Designing a minibinder for a DUF2529 domain-containing protein

How does a binder cover a surface where oily side chains sit among charged ones? This mostly helical site on a DUF2529 domain-containing protein from Bacillaceae mixes aromatic rings and leucines with several acids and an arginine. Burying the nonpolar groups is generally favorable, while taking water away from the charges has a cost.

The target sequence is MLKMFTTQLMGLFKRIEGKEEFAFEDGARLLTQAPAGEGCIYIFGAREMKAIESEALQGAEPLTSAKVLMNVAELTDADRVLLFTRTSADQEAITLAVQLQEKGIPMVAVSTAVEDGQLTDLADVHINLQLKKGLLPDDEGNRFGYPASMAGLYAYYGLKFTIDEILTEYDL

The starting binder, 81 residues long, is GKEEREKRDKRIIKEAFLLAMIIIFNSWKAFRKYLKKRREENGDPDGEERDKEILREFLKMLKKMAKQMVQNVLEELAAAN

Predicted complex (target, then binder):
């Protein structure tokens, strides 16, 4: 079971790396505008994606200039938002993205792109997790093992490494 | 005073970096959109892989230009002091 899950998870990470190469660059370039402009990178993770807030703020290598997004009213045009959710159709994330767009706050969103998911259109940069189904079959052919937060954390590190590289290169 | 000049210079450096980041982001995004539109207009939907090398070289050039822009600001501020 775990061996198969590991193989499928590595395959998922490789697909994200390959398909989203330029989105990681776009997202990092957008997010670094916050520390460069005296703002913060505000992070929001819906449901299981809250694990990424913990990694970013309380991990061994915290994200530079990061804060948890508690209230959109606090944000200024110097701030940038990094939003994680399971799918591009998740209503909580879409509601937040609409508020951010109305306030003119640029954002990077990380989710699985689904048909008719509005988040891909609302975000200034979208990173597709490509996790539409559970990674493992059960005995009845149903899919289970849906590691959305693990996929989100992988994408988070892709962004974090790129952000850190940019800030280090400019001695910031 | 001297302290206020140093604070002003620090702000100018930060704004130069921010401007460089904005220019790269917008230029990069616009170029990707332009290449996508060209592929669609020329009936070459499979050209995405061929365009990736062009995009990598363009990004490398933008990074170099942005780094030089910030460095030029640093040198101008140092020369003025």
């Amino acid at each position: 079971m775990l061996k198969m899950f590991t193989t499928q998870l590595m395959g998922l990470f490789k697909r994200i790396e390959g398909k989203e190469e330029f989105a990681f660059e776009d997202g990092a370039r957008l997010l670094t505008q916050a520390p460069a402009g005296e703002g913060c990178i505000y992070i929001f993770g819906a449901r299981e994606m809250k694990a990424i807030e913990s990694e970013a703020l309380q991990g061994a290598e915290p994200l530079t200039s990061a804060k948890v997004l508690m209230n959109v009213a606090e944000l200024t045009d110097a701030d940038r938002v990094l939003l994680f959710t399971r799918t591009s159709a998740d209503q909580e994330a879409i509601t937040l993205a609409v508020q951010l767009q109305e306030k003119g706050i640029p954002m990077v969103a990380v989710s699985t792109a689904v048909e008719d998911g509005q988040l891909t259109d609302l975000a200034d940069v979208h990173i597709n997790l490509q996790l539409k189904k559970g990674l493992l079959p059960d005995d009845e052919g149903n899919r289970f093992g849906y590691p959305a937060s693990m996929a989100g954390l992988y994408a988070y590190y892709g962004l974090k490494f790129t952000i850190d590289e940019i800030l280090t290169e400019y001695d910031l | 005073g001297k302290e206020e000049r140093e604070k002003r210079d620090k702000r100018i450096i930060k704004e130069a970096f921010l401007l460089a980041m904005i220019i790269i982001f917008n230029s990069w995004k616009a170029f990707r959109k332009y290449l996508k539109k060209r592929r669609e207009e020329n009936g070459d939907p499979d050209g995405e892989e061929r365009d990736k090398e062009i995009l990598r070289e363009f990004l490398k050039m933008l990074k170099k230009m942005a780094k030089q822009m910030v460095q030029n600001v640093l040198e101008e501020l140092a020369a003025a002091n």

All structures and binding effects here are predictions; none has been measured. Each design makes substitutions in the incumbent, the best binder so far, and replaces it only by ranking higher.

What does lysine 52 to methionine do to the interaction? Nothing notable is predicted, so the start remains the incumbent. Lys52, in the binder's second helix, rests against target Phe22. Methionine might do likewise, but its placement is uncertain.

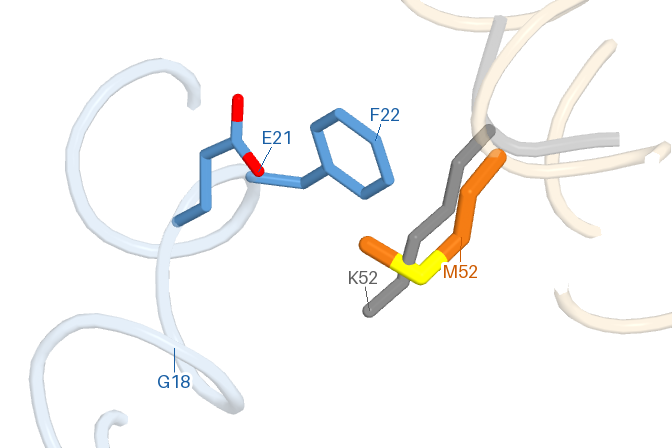
Lysine 52 to methionine near target Glu21 and Phe22, with the old side chain gray, the new one orange and target residues blue. Only one of the repeated predictions is pictured each time, with dashes for its possible hydrogen bonds; only those that persist from model to model count as bonds in the text.

How does leucine 18 to phenylalanine, with lysine 63 to leucine, fare against the incumbent? It is predicted to fare worse. Leu18, in the binder's first helix, meets target Gln33, Ala36 and Gly37. Binder Lys63 forms a salt bridge with target Glu25 and lies against the like-charged Arg29. Leucine cannot keep that bridge, but without a reliable structure the cause stays open.

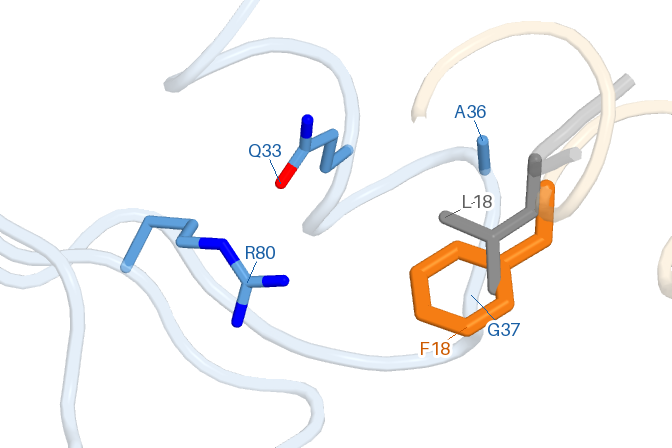
Leucine 18 to phenylalanine near target Gln33, Ala36 and Gly37.

Is lysine 29 to proline, with lysine 63 to alanine, affinity-enhancing, affinity-reducing or affinity-neutral? Affinity-reducing, by prediction. Lys29, in the binder's first helix, hydrogen-bonds to the backbone of target Asp124. The new arrangement is uncertain, but neither replacement can make the old polar contacts, and proline may distort the helix.

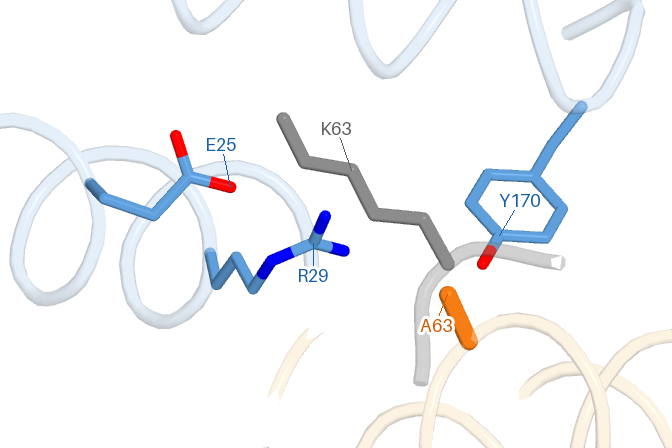
Lysine 63 to alanine near target Glu25 and Arg29.

Does methionine 21 to glutamate, with arginine 32 to lysine, weaken or strengthen the association? It is expected to do neither. On the first helix, position 21 trades packing against target Tyr170 for a salt bridge with target Arg29. Position 32 keeps its bridge to target Asp26 but leaves Phe22. The gains and losses may cancel.

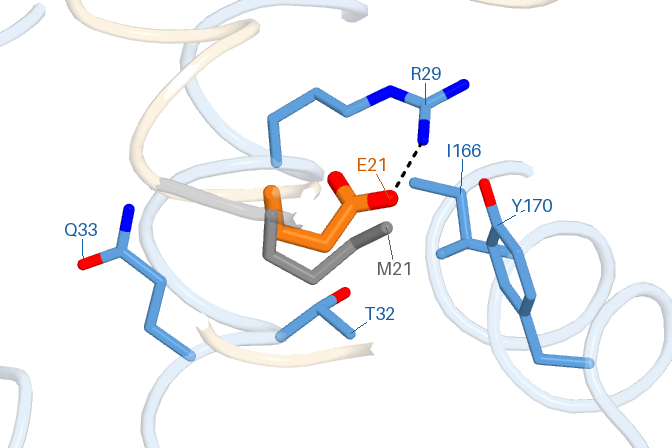
Methionine 21 to glutamate near target Arg29 and Tyr170.

What do leucine 18 to serine and lysine 63 to methionine do to the interaction? They loosen it in the model. No dependable structure emerges, but all three designs lacking binder Lys63 do worse. Its bridge to target Glu25 may therefore matter, although each design carries a second substitution.

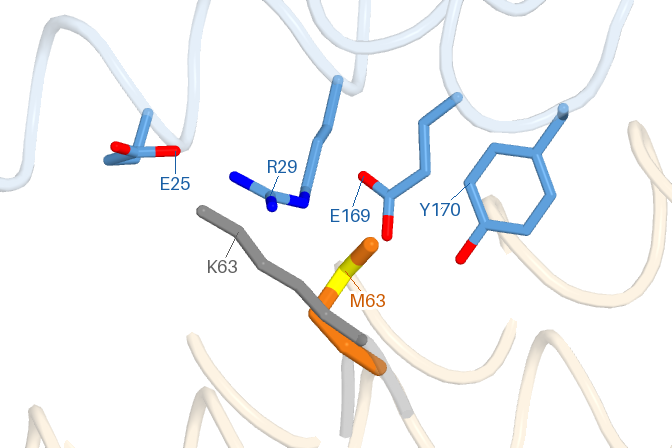
Lysine 63 to methionine near target Glu25 and Arg29.

How does methionine 21 to leucine, with alanine 66 to glycine, fare? It is predicted to fare better and becomes the incumbent. Position 21 moves from target Tyr170 to Thr32 and Gln33, while position 66, on the second helix, only grazes Tyr170 before and after. Branched leucine may fit the target helix more snugly, though neither substitution is tested alone.

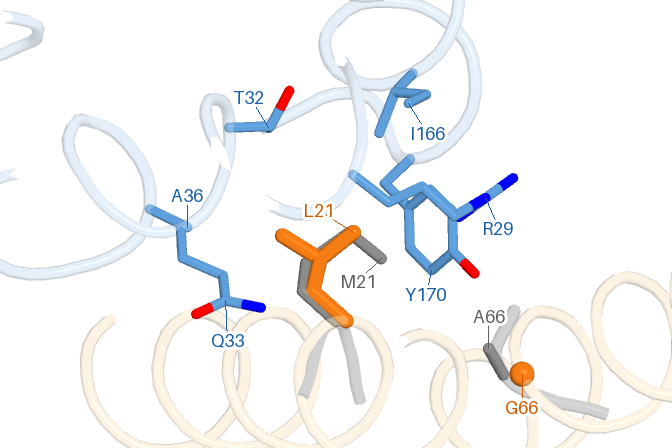
Methionine 21 to leucine and alanine 66 to glycine near target Thr32, Gln33 and Tyr170.

Does phenylalanine 25 to tyrosine, with leucine 74 to lysine, enhance affinity, reduce it or leave it level? It enhances predicted affinity, and both substitutions carry forward. On the first helix, position 25 keeps target Leu30 but loses Asp26 and Val125 in this model. On the second, Lys74 hydrogen-bonds to the backbone of target Tyr170, whereas leucine had no lasting contact. That bond may outweigh the loss of a salt bridge between binder Lys67 and target Glu169.

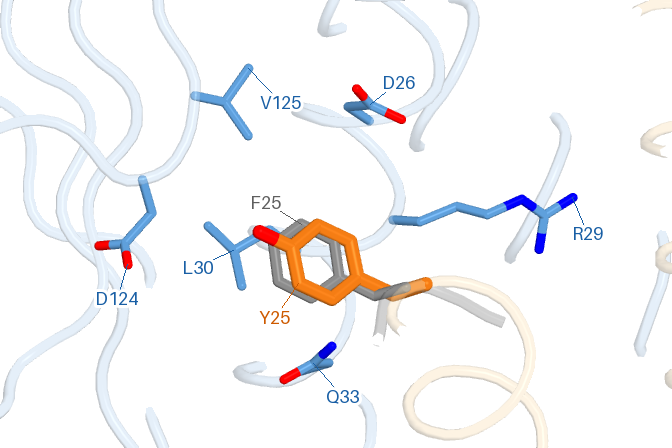
Phenylalanine 25 to tyrosine near target Asp26, Leu30 and Val125.

Does tryptophan 28 to methionine weaken or strengthen the association? It greatly strengthens the computed association, giving a new incumbent. Trp28, in the binder's first helix, lies against target Phe22 and hydrogen-bonds to Asp26, while methionine merely brushes both. The contacts do not explain the gain; perhaps the bulky ring hinders the seating of neighboring residues.

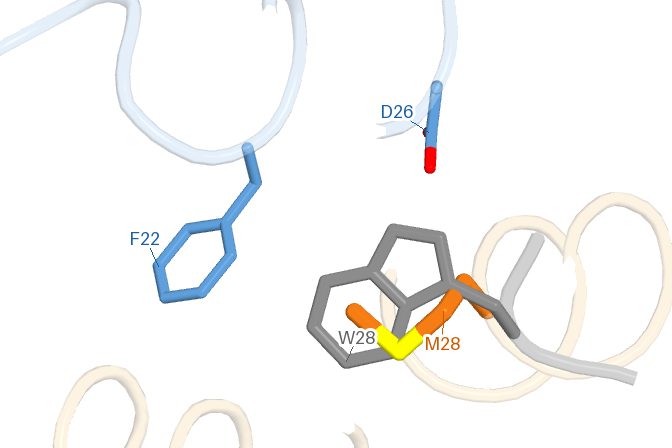
Tryptophan 28 to methionine near target Phe22 and Asp26.

What do lysine 52 to isoleucine and arginine 56 to proline do to the interaction? They are predicted to loosen it. Position 52 lets go of target Phe22, and position 56 keeps that ring but loses its salt bridge to target Glu21. Proline, which lacks a backbone amide hydrogen, may also disturb the second helix.

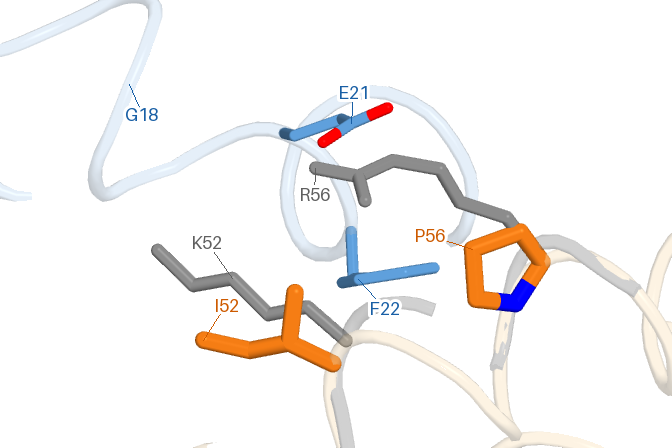
Arginine 56 to proline and lysine 52 to isoleucine near target Glu21 and Phe22.

How does tyrosine 25 to phenylalanine fare? About equally in the prediction, so tyrosine stays. Here either ring touches target Asp26, Leu30 and Val125. The hydroxyl seems dispensable, which points to binder Lys74 as the likelier source of the earlier paired gain.

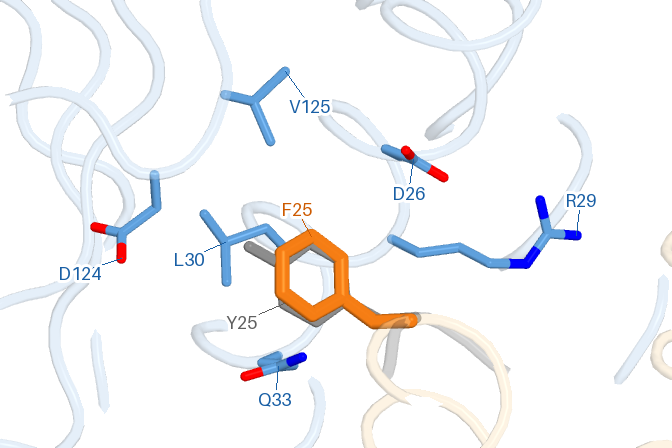
Tyrosine 25 to phenylalanine near target Asp26, Leu30 and Val125.

How would you classify tyrosine 25 to phenylalanine with asparagine 42 to glutamate? Affinity-neutral, as modelled. The ring keeps its partners, and position 42, farther along the first helix, has no persistent target contact in either form.

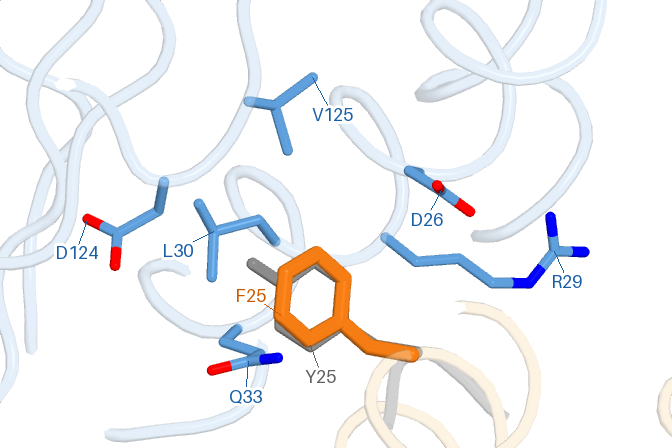
Tyrosine 25 to phenylalanine beside target Asp26, Leu30 and Val125.

Does lysine 67 to arginine weaken or strengthen the association? Neither, by prediction. Both second-helix residues form a salt bridge with target Glu169 and a backbone hydrogen bond with Tyr170. Arginine gives up packing against Tyr170, but the preserved polar contacts may suffice.

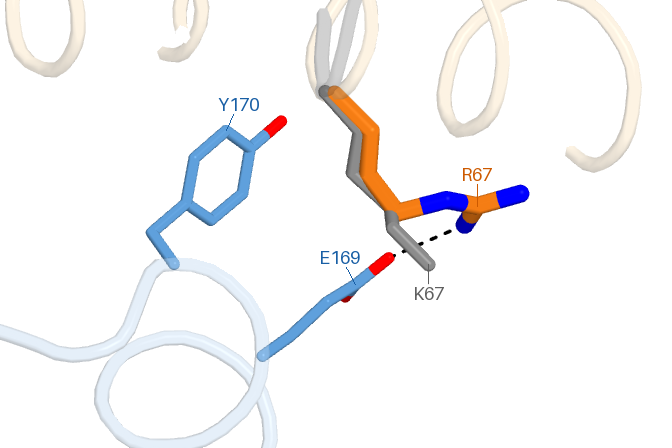
Lysine 67 to arginine near target Glu169 and Tyr170.

What do leucine 18 to glycine and lysine 74 to arginine do to the interaction? The modelled interaction holds. Arginine retains the bond to the backbone of target Tyr170, while glycine loses target Gln33 and scarcely reaches Ala36. This tolerance at binder position 18 adds to the suspicion that losing Lys63 hurt the earlier pairs.

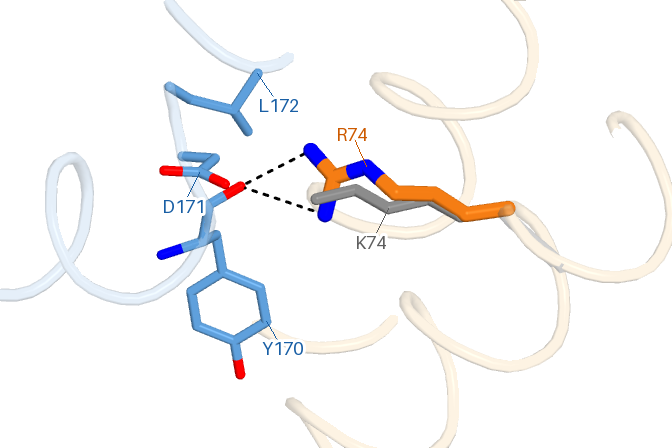
Lysine 74 to arginine near target Tyr170, Asp171 and Leu172.

How does lysine 52 to arginine fare? It is expected to fare about equally. Arginine stays against target Phe22 and adds a hydrogen bond to the backbone of Gly18, which may do little more than replace a bond to water.

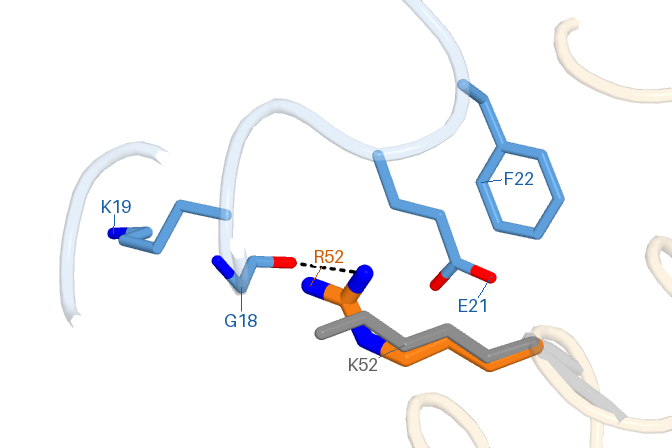
Lysine 52 to arginine near target Gly18 and Phe22.

Is lysine 52 to phenylalanine affinity-enhancing, affinity-reducing or affinity-neutral? It is computed to be neutral. The new ring meets target Phe22, as binder Leu59 now does too, but pairing the aromatics brings no evident advantage.

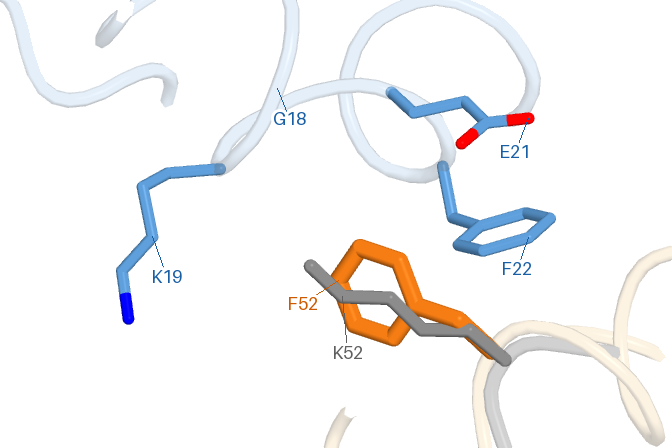
Lysine 52 to phenylalanine near target Glu21 and Phe22.

Does arginine 8 to glutamate, with tyrosine 25 to phenylalanine, weaken or strengthen the association? It does neither in the model. The charge reversal falls at a first-helix position without a stable target contact, and the ring packs as before.

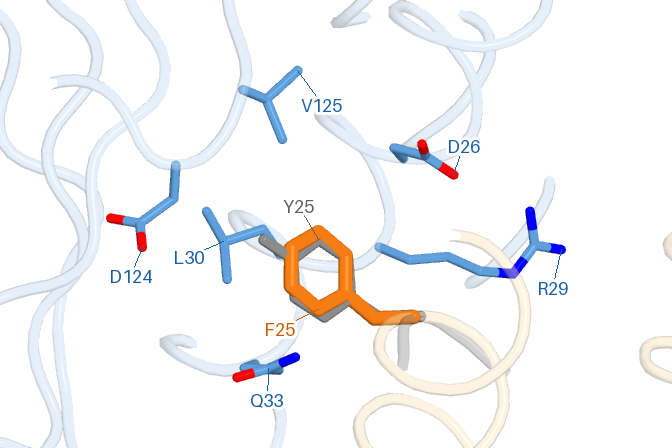
Tyrosine 25 to phenylalanine with target Asp26, Leu30 and Val125.

What does lysine 52 to valine do to the interaction? No notable change is predicted. Even this short side chain reaches target Phe22, suggesting that position 52 needs neither length nor charge.

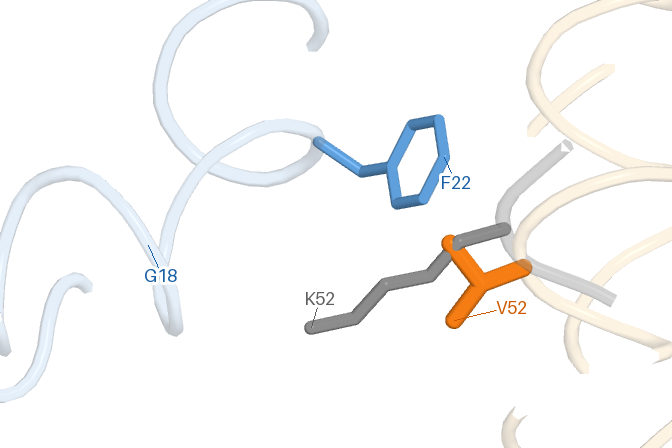
Lysine 52 to valine near target Gly18 and Phe22.

How does phenylalanine 17 to leucine, with leucine 59 to proline, fare? It is predicted to fare far worse. Phe17, in the binder's first helix, nestles among target Thr32, Ala36, Ile166, Leu167, Tyr170 and Leu172, of which leucine keeps only Tyr170. On the second helix, position 59 leaves target Glu25 and just skims Arg29, and binder Lys63 loses its salt bridge. An underfilled pocket and a distorted helix could both contribute.

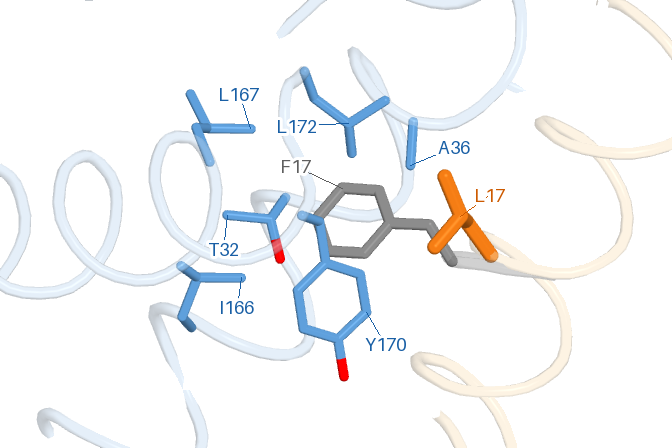
Phenylalanine 17 to leucine near target Thr32, Ala36, Ile166, Leu167, Tyr170 and Leu172.

The best design overall combines methionine 21 to leucine, phenylalanine 25 to tyrosine, tryptophan 28 to methionine, alanine 66 to glycine and leucine 74 to lysine. It ranks far above the start, with a confidently predicted interface.

Its sequence is GKEEREKRDKRIIKEAFLLALIIIYNSMKAFRKYLKKRREENGDPDGEERDKEILREFLKMLKKMGKQMVQNVKEELAAAN

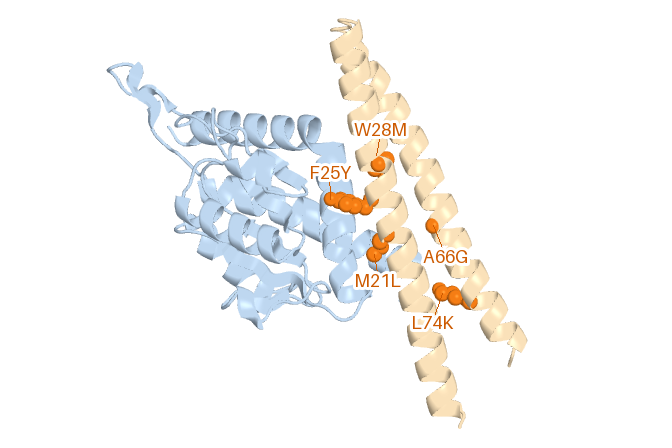
The final complex, with the target pale blue, the binder pale orange and side chains that differ from the start as orange spheres.

What does this target want from a binder? On the first helix, the predictions favor phenylalanine at 17 in the largely nonpolar pocket, leucine at 21 against target Thr32 and Gln33, and either tyrosine or phenylalanine at 25 over target Leu30. The clearest single preference is methionine over tryptophan at 28.

Around that packing, they favor positive side chains at binder positions 32, 56, 63 and 67, facing target Asp26, Glu21, Glu25 and Glu169 respectively, and lysine or arginine at 74 to reach the backbone of target Tyr170. Position 52 accepts varied side chains, and 18 appears tolerant of glycine. The predictions argue against shrinking binder Phe17, removing the charge at 56 or 63, or putting proline in either helix, though each of these warnings rests on paired substitutions.